The target is the bacterial RNA-binding protein Hfq, with this sequence: MAAVNIQDNVLQYLKSEREIIKIFLMKGFQIQGTVIDFDTFVILLESEGKKQLIYKHAISTIQLPDNFNLTA

The starting antibody Fv, numbered sequentially along each chain, is: VH: QVQLQQPGAELVKPGTSMKLSCKASGYTFTDYLMHWVKQRPGQGLEWIGMIDTEDGKIKYNENFKSKATLTVDKSSSTAYMQFSSLTSEDSAVYYCVRGPLYDSSQSLGFMYWGQGTTLTVSS VL: DIVLTQSPASLAVSLGQRATISCRASESVDDKYGSSLHWYQQKPGQPPKLLIFRALFLKSGIPVRFSGSGSRTDFTLTINPVEADDVATYYCHQDYKSPATFGSGTKLEIK

Predicted structure:
Amino acid sequence: MAAVNIQDNVLQYLKSEREIIKIFLMKGFQIQGTVIDFDTFVILLESEGKKQLIYKHAISTIQLPDNFNLTA
Amino acid sequence: QVQLQQPGAELVKPGTSMKLSCKASGYTFTDYLMHWVKQRPGQGLEWIGMIDTEDGKIKYNENFKSKATLTVDKSSSTAYMQFSSLTSEDSAVYYCVRGPLYDSSQSLGFMYWGQGTTLTVSS
Amino acid sequence: DIVLTQSPASLAVSLGQRATISCRASESVDDKYGSSLHWYQQKPGQPPKLLIFRALFLKSGIPVRFSGSGSRTDFTLTINPVEADDVATYYCHQDYKSPATFGSGTKLEIK
Repeated sequence: MAAVNIQDNVLQYLKSEREIIKIFLMKGFQIQGTVIDFDTFVILLESEGKKQLIYKHAISTIQLPDNFNLTA
Repeated sequence: QVQLQQPGAELVKPGTSMKLSCKASGYTFTDYLMHWVKQRPGQGLEWIGMIDTEDGKIKYNENFKSKATLTVDKSSSTAYMQFSSLTSEDSAVYYCVRGPLYDSSQSLGFMYWGQGTTLTVSS
Repeated sequence: DIVLTQSPASLAVSLGQRATISCRASESVDDKYGSSLHWYQQKPGQPPKLLIFRALFLKSGIPVRFSGSGSRTDFTLTINPVEADDVATYYCHQDYKSPATFGSGTKLEIK
């Protein structure tokens, strides 16, 4: 059984490439920035020089860069 | 824009030593490991080793440990590979490659390669 | 060392058809998050270009006609449909276990 952690692979890519992404929160708010780090529960995002700790459970959608795809 | 600049070609005589350079730009040099890869004409790719650009610690492929010495110069964002006593077997294209973030828990492959230096060792 | 065996060594495919390239590892290259197996395209006089990372993920800027599949020891790169620009040599690469190793390559030609 192939156990692929899609979330981890995506977040690691975003952290490594310093891509600017948009995160949509459950309450309709959105924030744009780069992934600095993450763990099981949170994403550390930097936006315009300010860092925000975003709890993953508050996220509705992460809008990925146009150039990112999963082939499987 | 990430760039790794390497000299295009080097012609040297056997028995000499040679230092290949790889100048990085477009990113924070010390945040990423630097790898070196050898490709002989018409042959596959061999991983030589990698260097932590922040502290200078090295991991070598055992096949290259006695042949190559990896170093970095943080002030010029330049990685170097120095050969001891060149032979014709060292004739190849040598690539520098930006590795993963220094603290990455998993690999994302080799995304950024220099254009390569063609080293020719000839009498 | 983990040996990567690619097949076929060369492949001729008509424009518009599917090309399938296999890579078999001598031992599993899976970690807890997926497979540490990557695919590259190399044209003469150029460095390798990353196509697929971690077996399944398409590198940004690479056409969607490239895809990867597999896990553990058996991996496949698929090009569908094949275009003239795809004439190149393709390599698989593992960096699960040191030393990192590459497959011997598969040369793709248009027939």

All structures and effects described here are predictions from a structural model, unverified by experiment.

The first step combines heavy L108H, light L56Y and light S60Y, and the model expects binding to fall sharply. Originally, heavy L108 rests against target Q12, light L56 lies against target V4, L70 and A72 while hydrogen bonding to T71, and light S60 grazes target Y13 and N67. The rings may crowd these sites, but the variant has no reliable pose to show which is responsible.

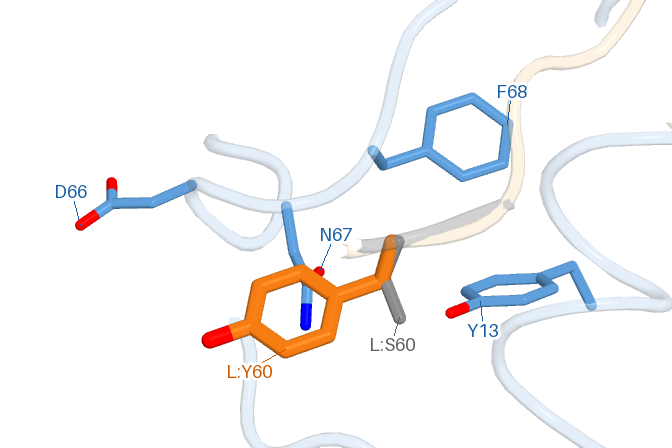
Light S60Y is overlaid on the earlier pose near target Y13, D66, N67 and F68, with the old side chain gray, the new one orange and the target blue. Each close-up shows one of several predicted models, with close polar atoms joined by dashes; the text counts only contacts that most of the models share.

With heavy Y112L, the predicted hold on the target is neither firmer nor looser than in the starting design. The tyrosine touches and hydrogen bonds to target E17, whereas leucine makes no lasting contact. Heavy L101 also leaves target K15 and S16, and heavy D103 loses its salt bridge to target K15. The contacts do not explain why these losses cost so little, and the substitution is not kept.

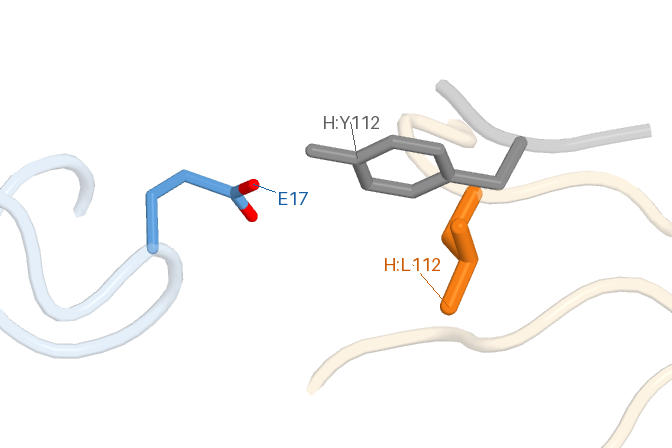
Heavy Y112L is shown beside target E17.

Given heavy D31E, L108R and M111W, the binder is predicted to grip the target far worse. Heavy D31 normally forms a salt bridge with target R18, and heavy M111 lies against target Y13 and E17. Glutamate preserves the charge at 31, but arginine and tryptophan add considerable bulk at 108 and 111. Crowding is plausible, though the model cannot place this variant with confidence.

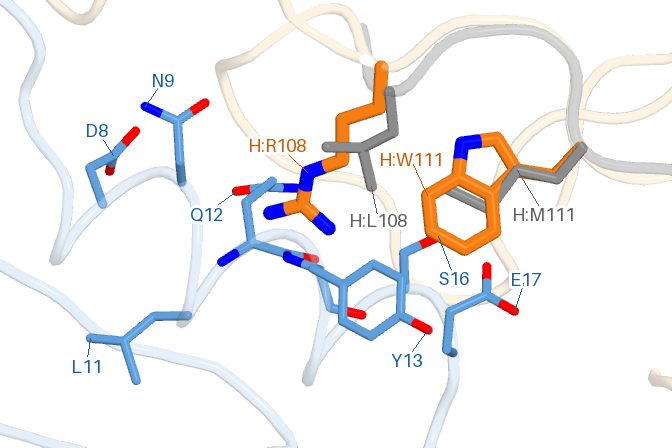
Heavy L108R and M111W are overlaid on the earlier pose near target Q12, Y13, S16 and E17.

Heavy S104H leaves modelled engagement comparable to that of the starting design. Serine hydrogen bonds to target Q12, while histidine finds no steady partner. That bond appears dispensable, perhaps because water can satisfy the same groups. The starting design remains the best so far.

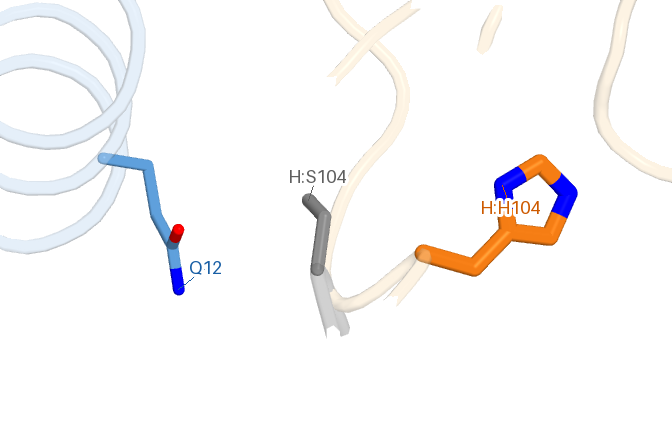
Heavy S104H is shown beside target Q12.

Heavy Q106I comes out as a predicted gain for binding. Glutamine rests against target Q12 without a hydrogen bond, and isoleucine keeps that contact while also reaching target D8. Even polar residues have carbon atoms to pack against, and a branched hydrocarbon can probably cover them without burying an unpaired amide. This variant becomes the best design so far.

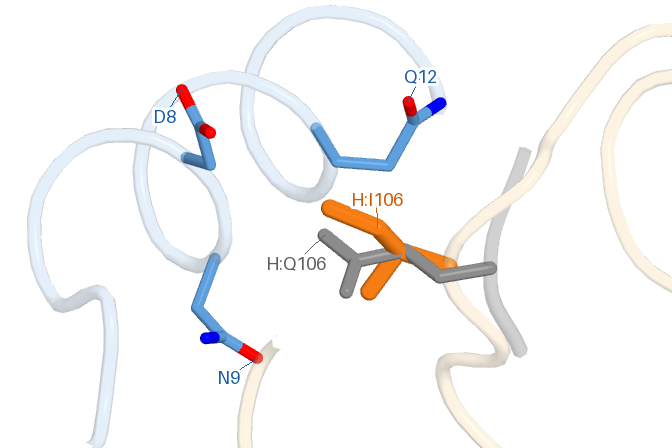
Heavy Q106I is shown with target D8, N9 and Q12.

With heavy S104L, heavy L108Q and light S60A, predicted affinity is lower than that of the best design so far. Heavy L104 trades serine's hydrogen bond for packing on target Q12 and S16. Heavy Q108 stays against target Y13 and hydrogen bonds to S16 and the Q12 backbone, while light 60 remains peripheral. Heavy S105 gains a bond to target Q12, but heavy L101 leaves target S16. The new hydrogen bonds may not repay the cost of shedding water.

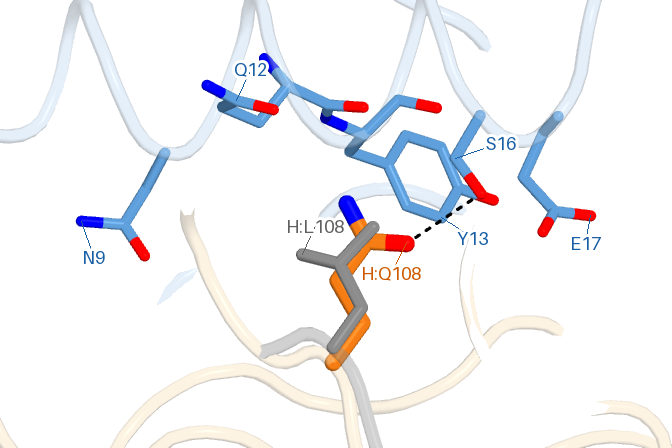
Heavy L108Q is shown among target N9, Q12, Y13, S16 and E17.

For heavy R98Q, heavy Y112N and light Y33M, the model expects a steep drop in binding. Heavy R98 and Y112 both engage target E17, while light Y33 touches target D8 and bonds through its backbone to N5 and N9. No dependable pose emerges. Since heavy Y112 was replaceable earlier, losing the arginine's salt bridge is a reasonable suspect, though it is not tested alone.

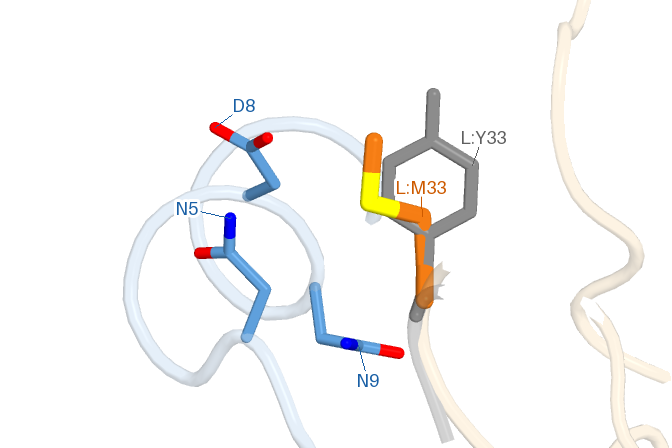
Light Y33M is shown with target N5, D8 and N9.

Judged against the best design so far, heavy Y32L with heavy I106N has a much looser predicted hold. Leucine lacks the hydroxyl with which tyrosine can bond to the backbone of target S16, and asparagine puts a short polar group where isoleucine covers target D8 and Q12. Either could matter, and the pose is too uncertain to separate them.

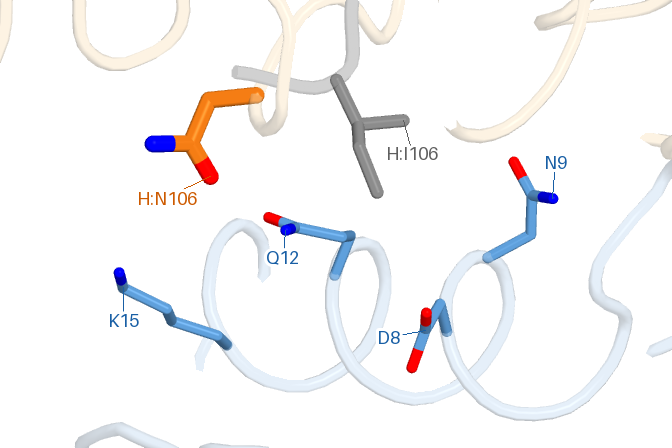
Heavy I106N is shown with target D8, N9, Q12 and K15.

With heavy S104I and light Y33Q, the binder grips the target far better in the model. Heavy I104 replaces a hydrogen bond to target Q12 with packing across Q12, K15 and S16. Light Q33 preserves the backbone bonds to target N5 and N9 and the contact with D8, and adds a further hydrogen bond to N5.

Nearby, heavy L101 and S105 gain hydrogen bonds to target S16 and Q12 respectively, heavy I106 shifts from target D8 to N9, and heavy Y112 largely lets go of target E17. Broader coverage of the helix and a well-placed amide may both help. Both substitutions are carried forward.

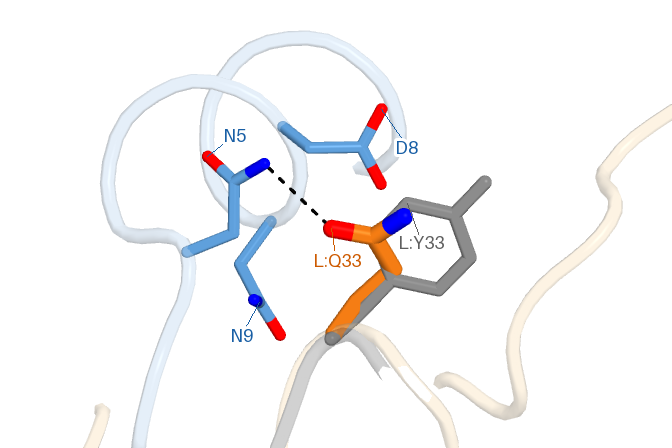
Light Y33Q is shown with target N5, D8 and N9.

Heavy Y112K greatly reduces predicted engagement relative to this new best design. Lysine forms a salt bridge with target E17, which the tyrosine now only brushes. However, heavy I104 loses target K15 and S16, and heavy L101 loses its bond to target S16. Gains between heavy I106 and target D8, and between light S60 and target D66, do not compensate. Forming the salt bridge may draw the heavy CDR-H3 loop out of a better arrangement.

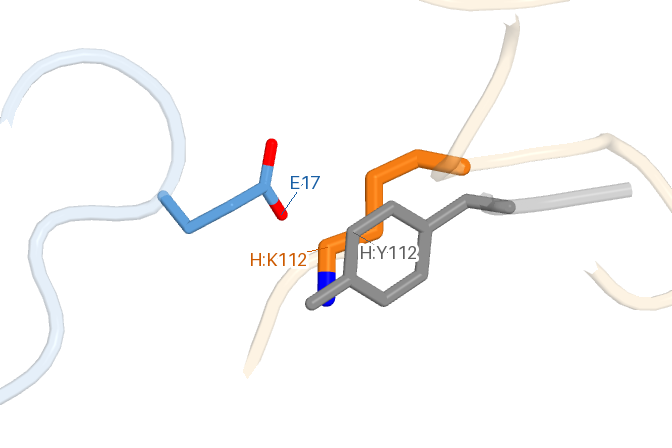
Heavy Y112K is shown beside target E17.

Light F57K is a major loss for predicted binding, and the complex no longer has a trustworthy pose. The phenylalanine sits among target V4, I6, N9, F68 and L70, a mostly hydrophobic cluster. Lysine probably fails because it removes the ring and brings a charge into a site with no acidic partner.

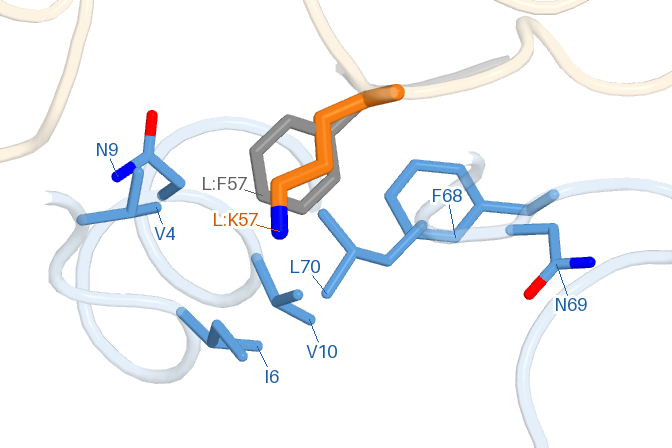
Light F57K is overlaid on the earlier pose among target V4, I6, N9, V10, F68 and L70.

The heavy L108Y variant's computed affinity is far lower than that of the best design so far. Leucine packs against target Y13, and tyrosine extends this to S16 and E17, hydrogen bonding to both. Although light S60 gains contact with target F68, light F57 loses it, and heavy I104 loses target K15. The larger ring seems to gain local contacts at its neighbours' expense.

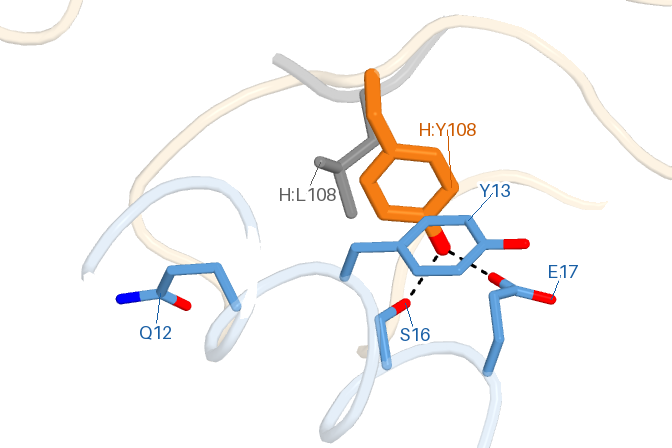
Heavy L108Y is shown with target Q12, Y13, S16 and E17.

For heavy L108W, light R54Y and light F57L, the model expects binding to fall a long way and gives no convincing pose. Tryptophan enlarges the residue facing target Y13, tyrosine replaces an arginine that hydrogen bonds to target N9, and leucine offers the hydrophobic cluster less surface than phenylalanine. Any of these could contribute.

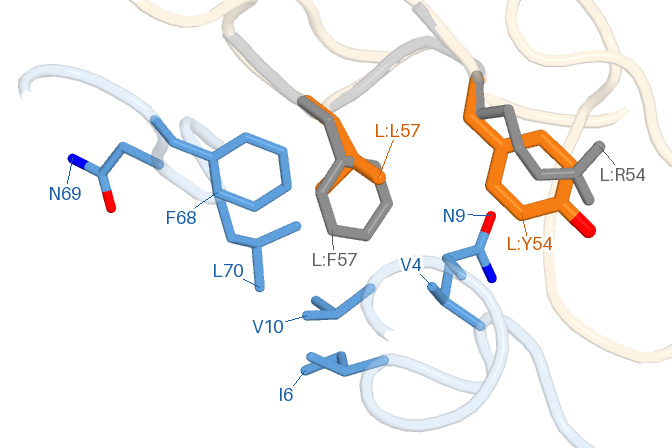
Light F57L and R54Y are overlaid on the earlier pose near target V4, I6, N9, F68 and L70.

With heavy I106T, heavy L108I and light Q33Y, the predicted hold is much looser. Threonine only skims target D8 and Q12, where isoleucine packs on N9 and Q12. Heavy I108 touches target E17 as well as Y13, and restoring light Y33 forfeits the extra bond to target N5. Light S60 and I62 also lose hydrogen bonds to target E19 and N67 respectively, suggesting that the disturbance spreads.

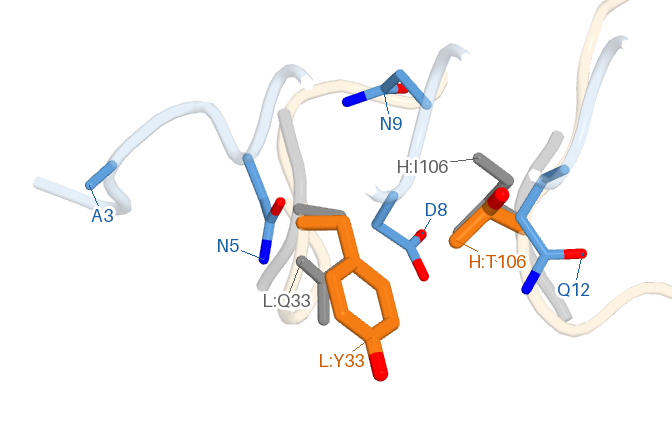
Light Q33Y and heavy I106T are shown with target N5, D8, N9 and Q12.

Given heavy L108I and light Q33L, the binder is predicted to grip worse than the best design so far. Heavy I108 again touches target Y13 and E17. Light L33 keeps the backbone bonds and packing but cannot supply the amide's bond to target N5. The milder decline than in the previous step fits a benefit from keeping heavy I106, although light 33 differs too.

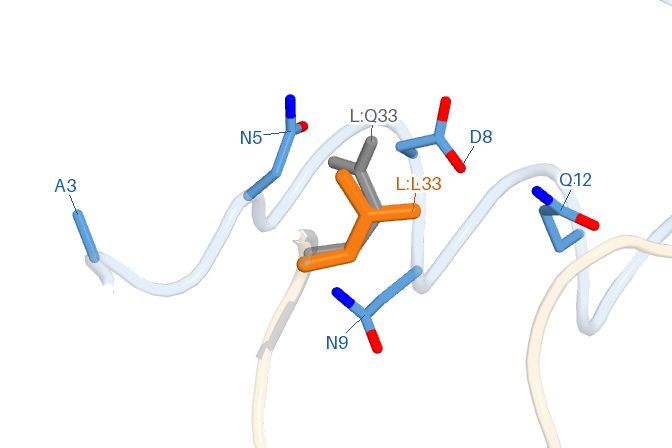
Light Q33L is shown with target N5, D8 and N9.

Light G34D reduces modelled engagement. Glycine scarcely touches target A3 and V4, while aspartate hydrogen bonds to target N9. Its neighbour, light Q33, gains a bond to target D8 but loses those to N5 and N9. Glycine may allow a loop shape that keeps Q33 in position.

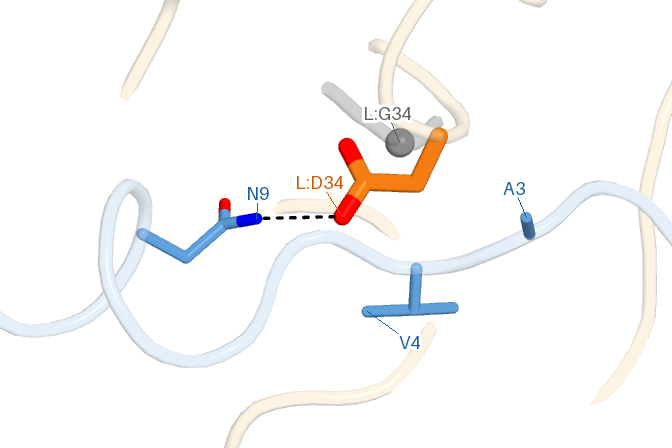
Light G34D is shown with target A3, V4 and N9.

Heavy I106N, light Q33T and light R54Y together amount to a large predicted loss. All three original residues contact target N9, so this step alters its hydrophobic cover and hydrogen-bonding partners at once. That may explain the result, but the pose is too uncertain to confirm it.

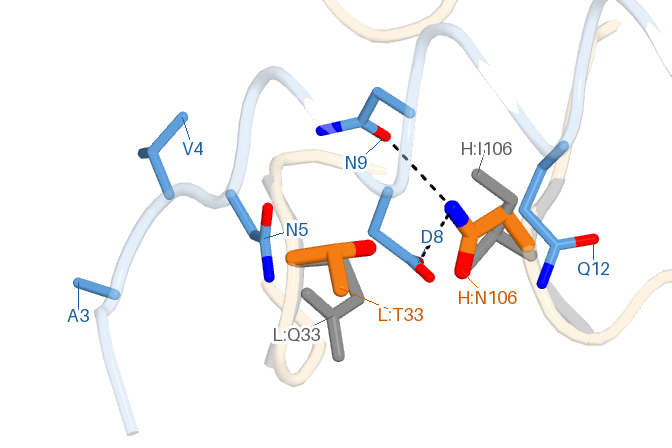
Light Q33T and heavy I106N are shown with target N5, D8, N9 and Q12.

With heavy P100A, heavy Y112K and light K32E, predicted affinity is higher than that of the best design so far. Heavy 100 still only grazes target S16, light E32 now brushes target A3, and light F57 gains contact with target V10. Heavy K112 stays at the fringe of target E17, without the salt bridge it formed when introduced alone. Replacing proline might relax the loop, but the contacts do not really explain the gain. All three substitutions are kept.

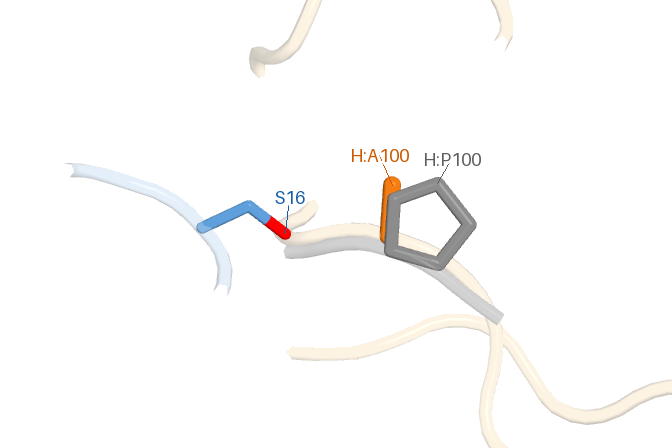
Heavy P100A is shown beside target S16.

This is the best design overall, predicted to bind far better than the start and with a confidently modelled interface. It carries heavy P100A, S104I, Q106I and Y112K, plus light K32E and Y33Q.

Its sequence is: VH: QVQLQQPGAELVKPGTSMKLSCKASGYTFTDYLMHWVKQRPGQGLEWIGMIDTEDGKIKYNENFKSKATLTVDKSSSTAYMQFSSLTSEDSAVYYCVRGALYDISISLGFMKWGQGTTLTVSS VL: DIVLTQSPASLAVSLGQRATISCRASESVDDEQGSSLHWYQQKPGQPPKLLIFRALFLKSGIPVRFSGSGSRTDFTLTINPVEADDVATYYCHQDYKSPATFGSGTKLEIK

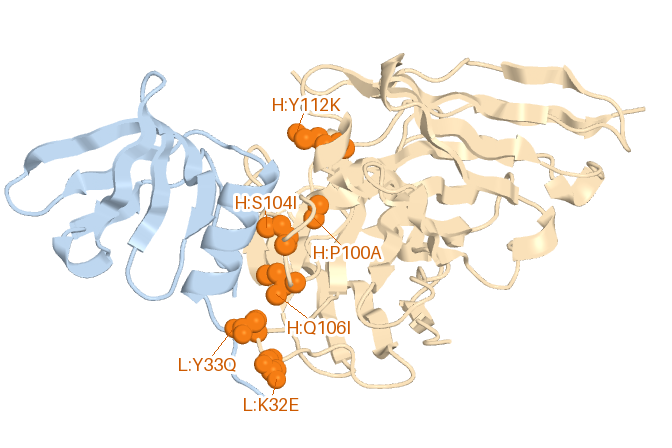
The final complex is shown with the target pale blue, the binder pale orange and the side chains that differ from the start as orange spheres.

The predictions favor a binder that covers the Hfq helix from N9 to E17 with medium-sized hydrophobic side chains: isoleucine at heavy 104 and 106, leucine at heavy 101 and 108, and methionine at heavy 111. They also favor an aromatic ring at light 57, nestled among target V4, I6, V10, F68 and L70.

Around this core, the best model pairs heavy R98 with target E17, heavy D103 with target K15, heavy Y32 with the target S16 backbone, and light R54 with target N9. Light 33 suits an amide that can reach target N5, with glycine beside it at 34, while the backbones of light L56 and L58 bond to target T71 and N69.

The predictions argue against a charge at light 57, a large ring at heavy 108 and, less certainly, short polar residues at heavy 106. Above all, they discourage adding a hydrogen bond or salt bridge that displaces the contacts around it.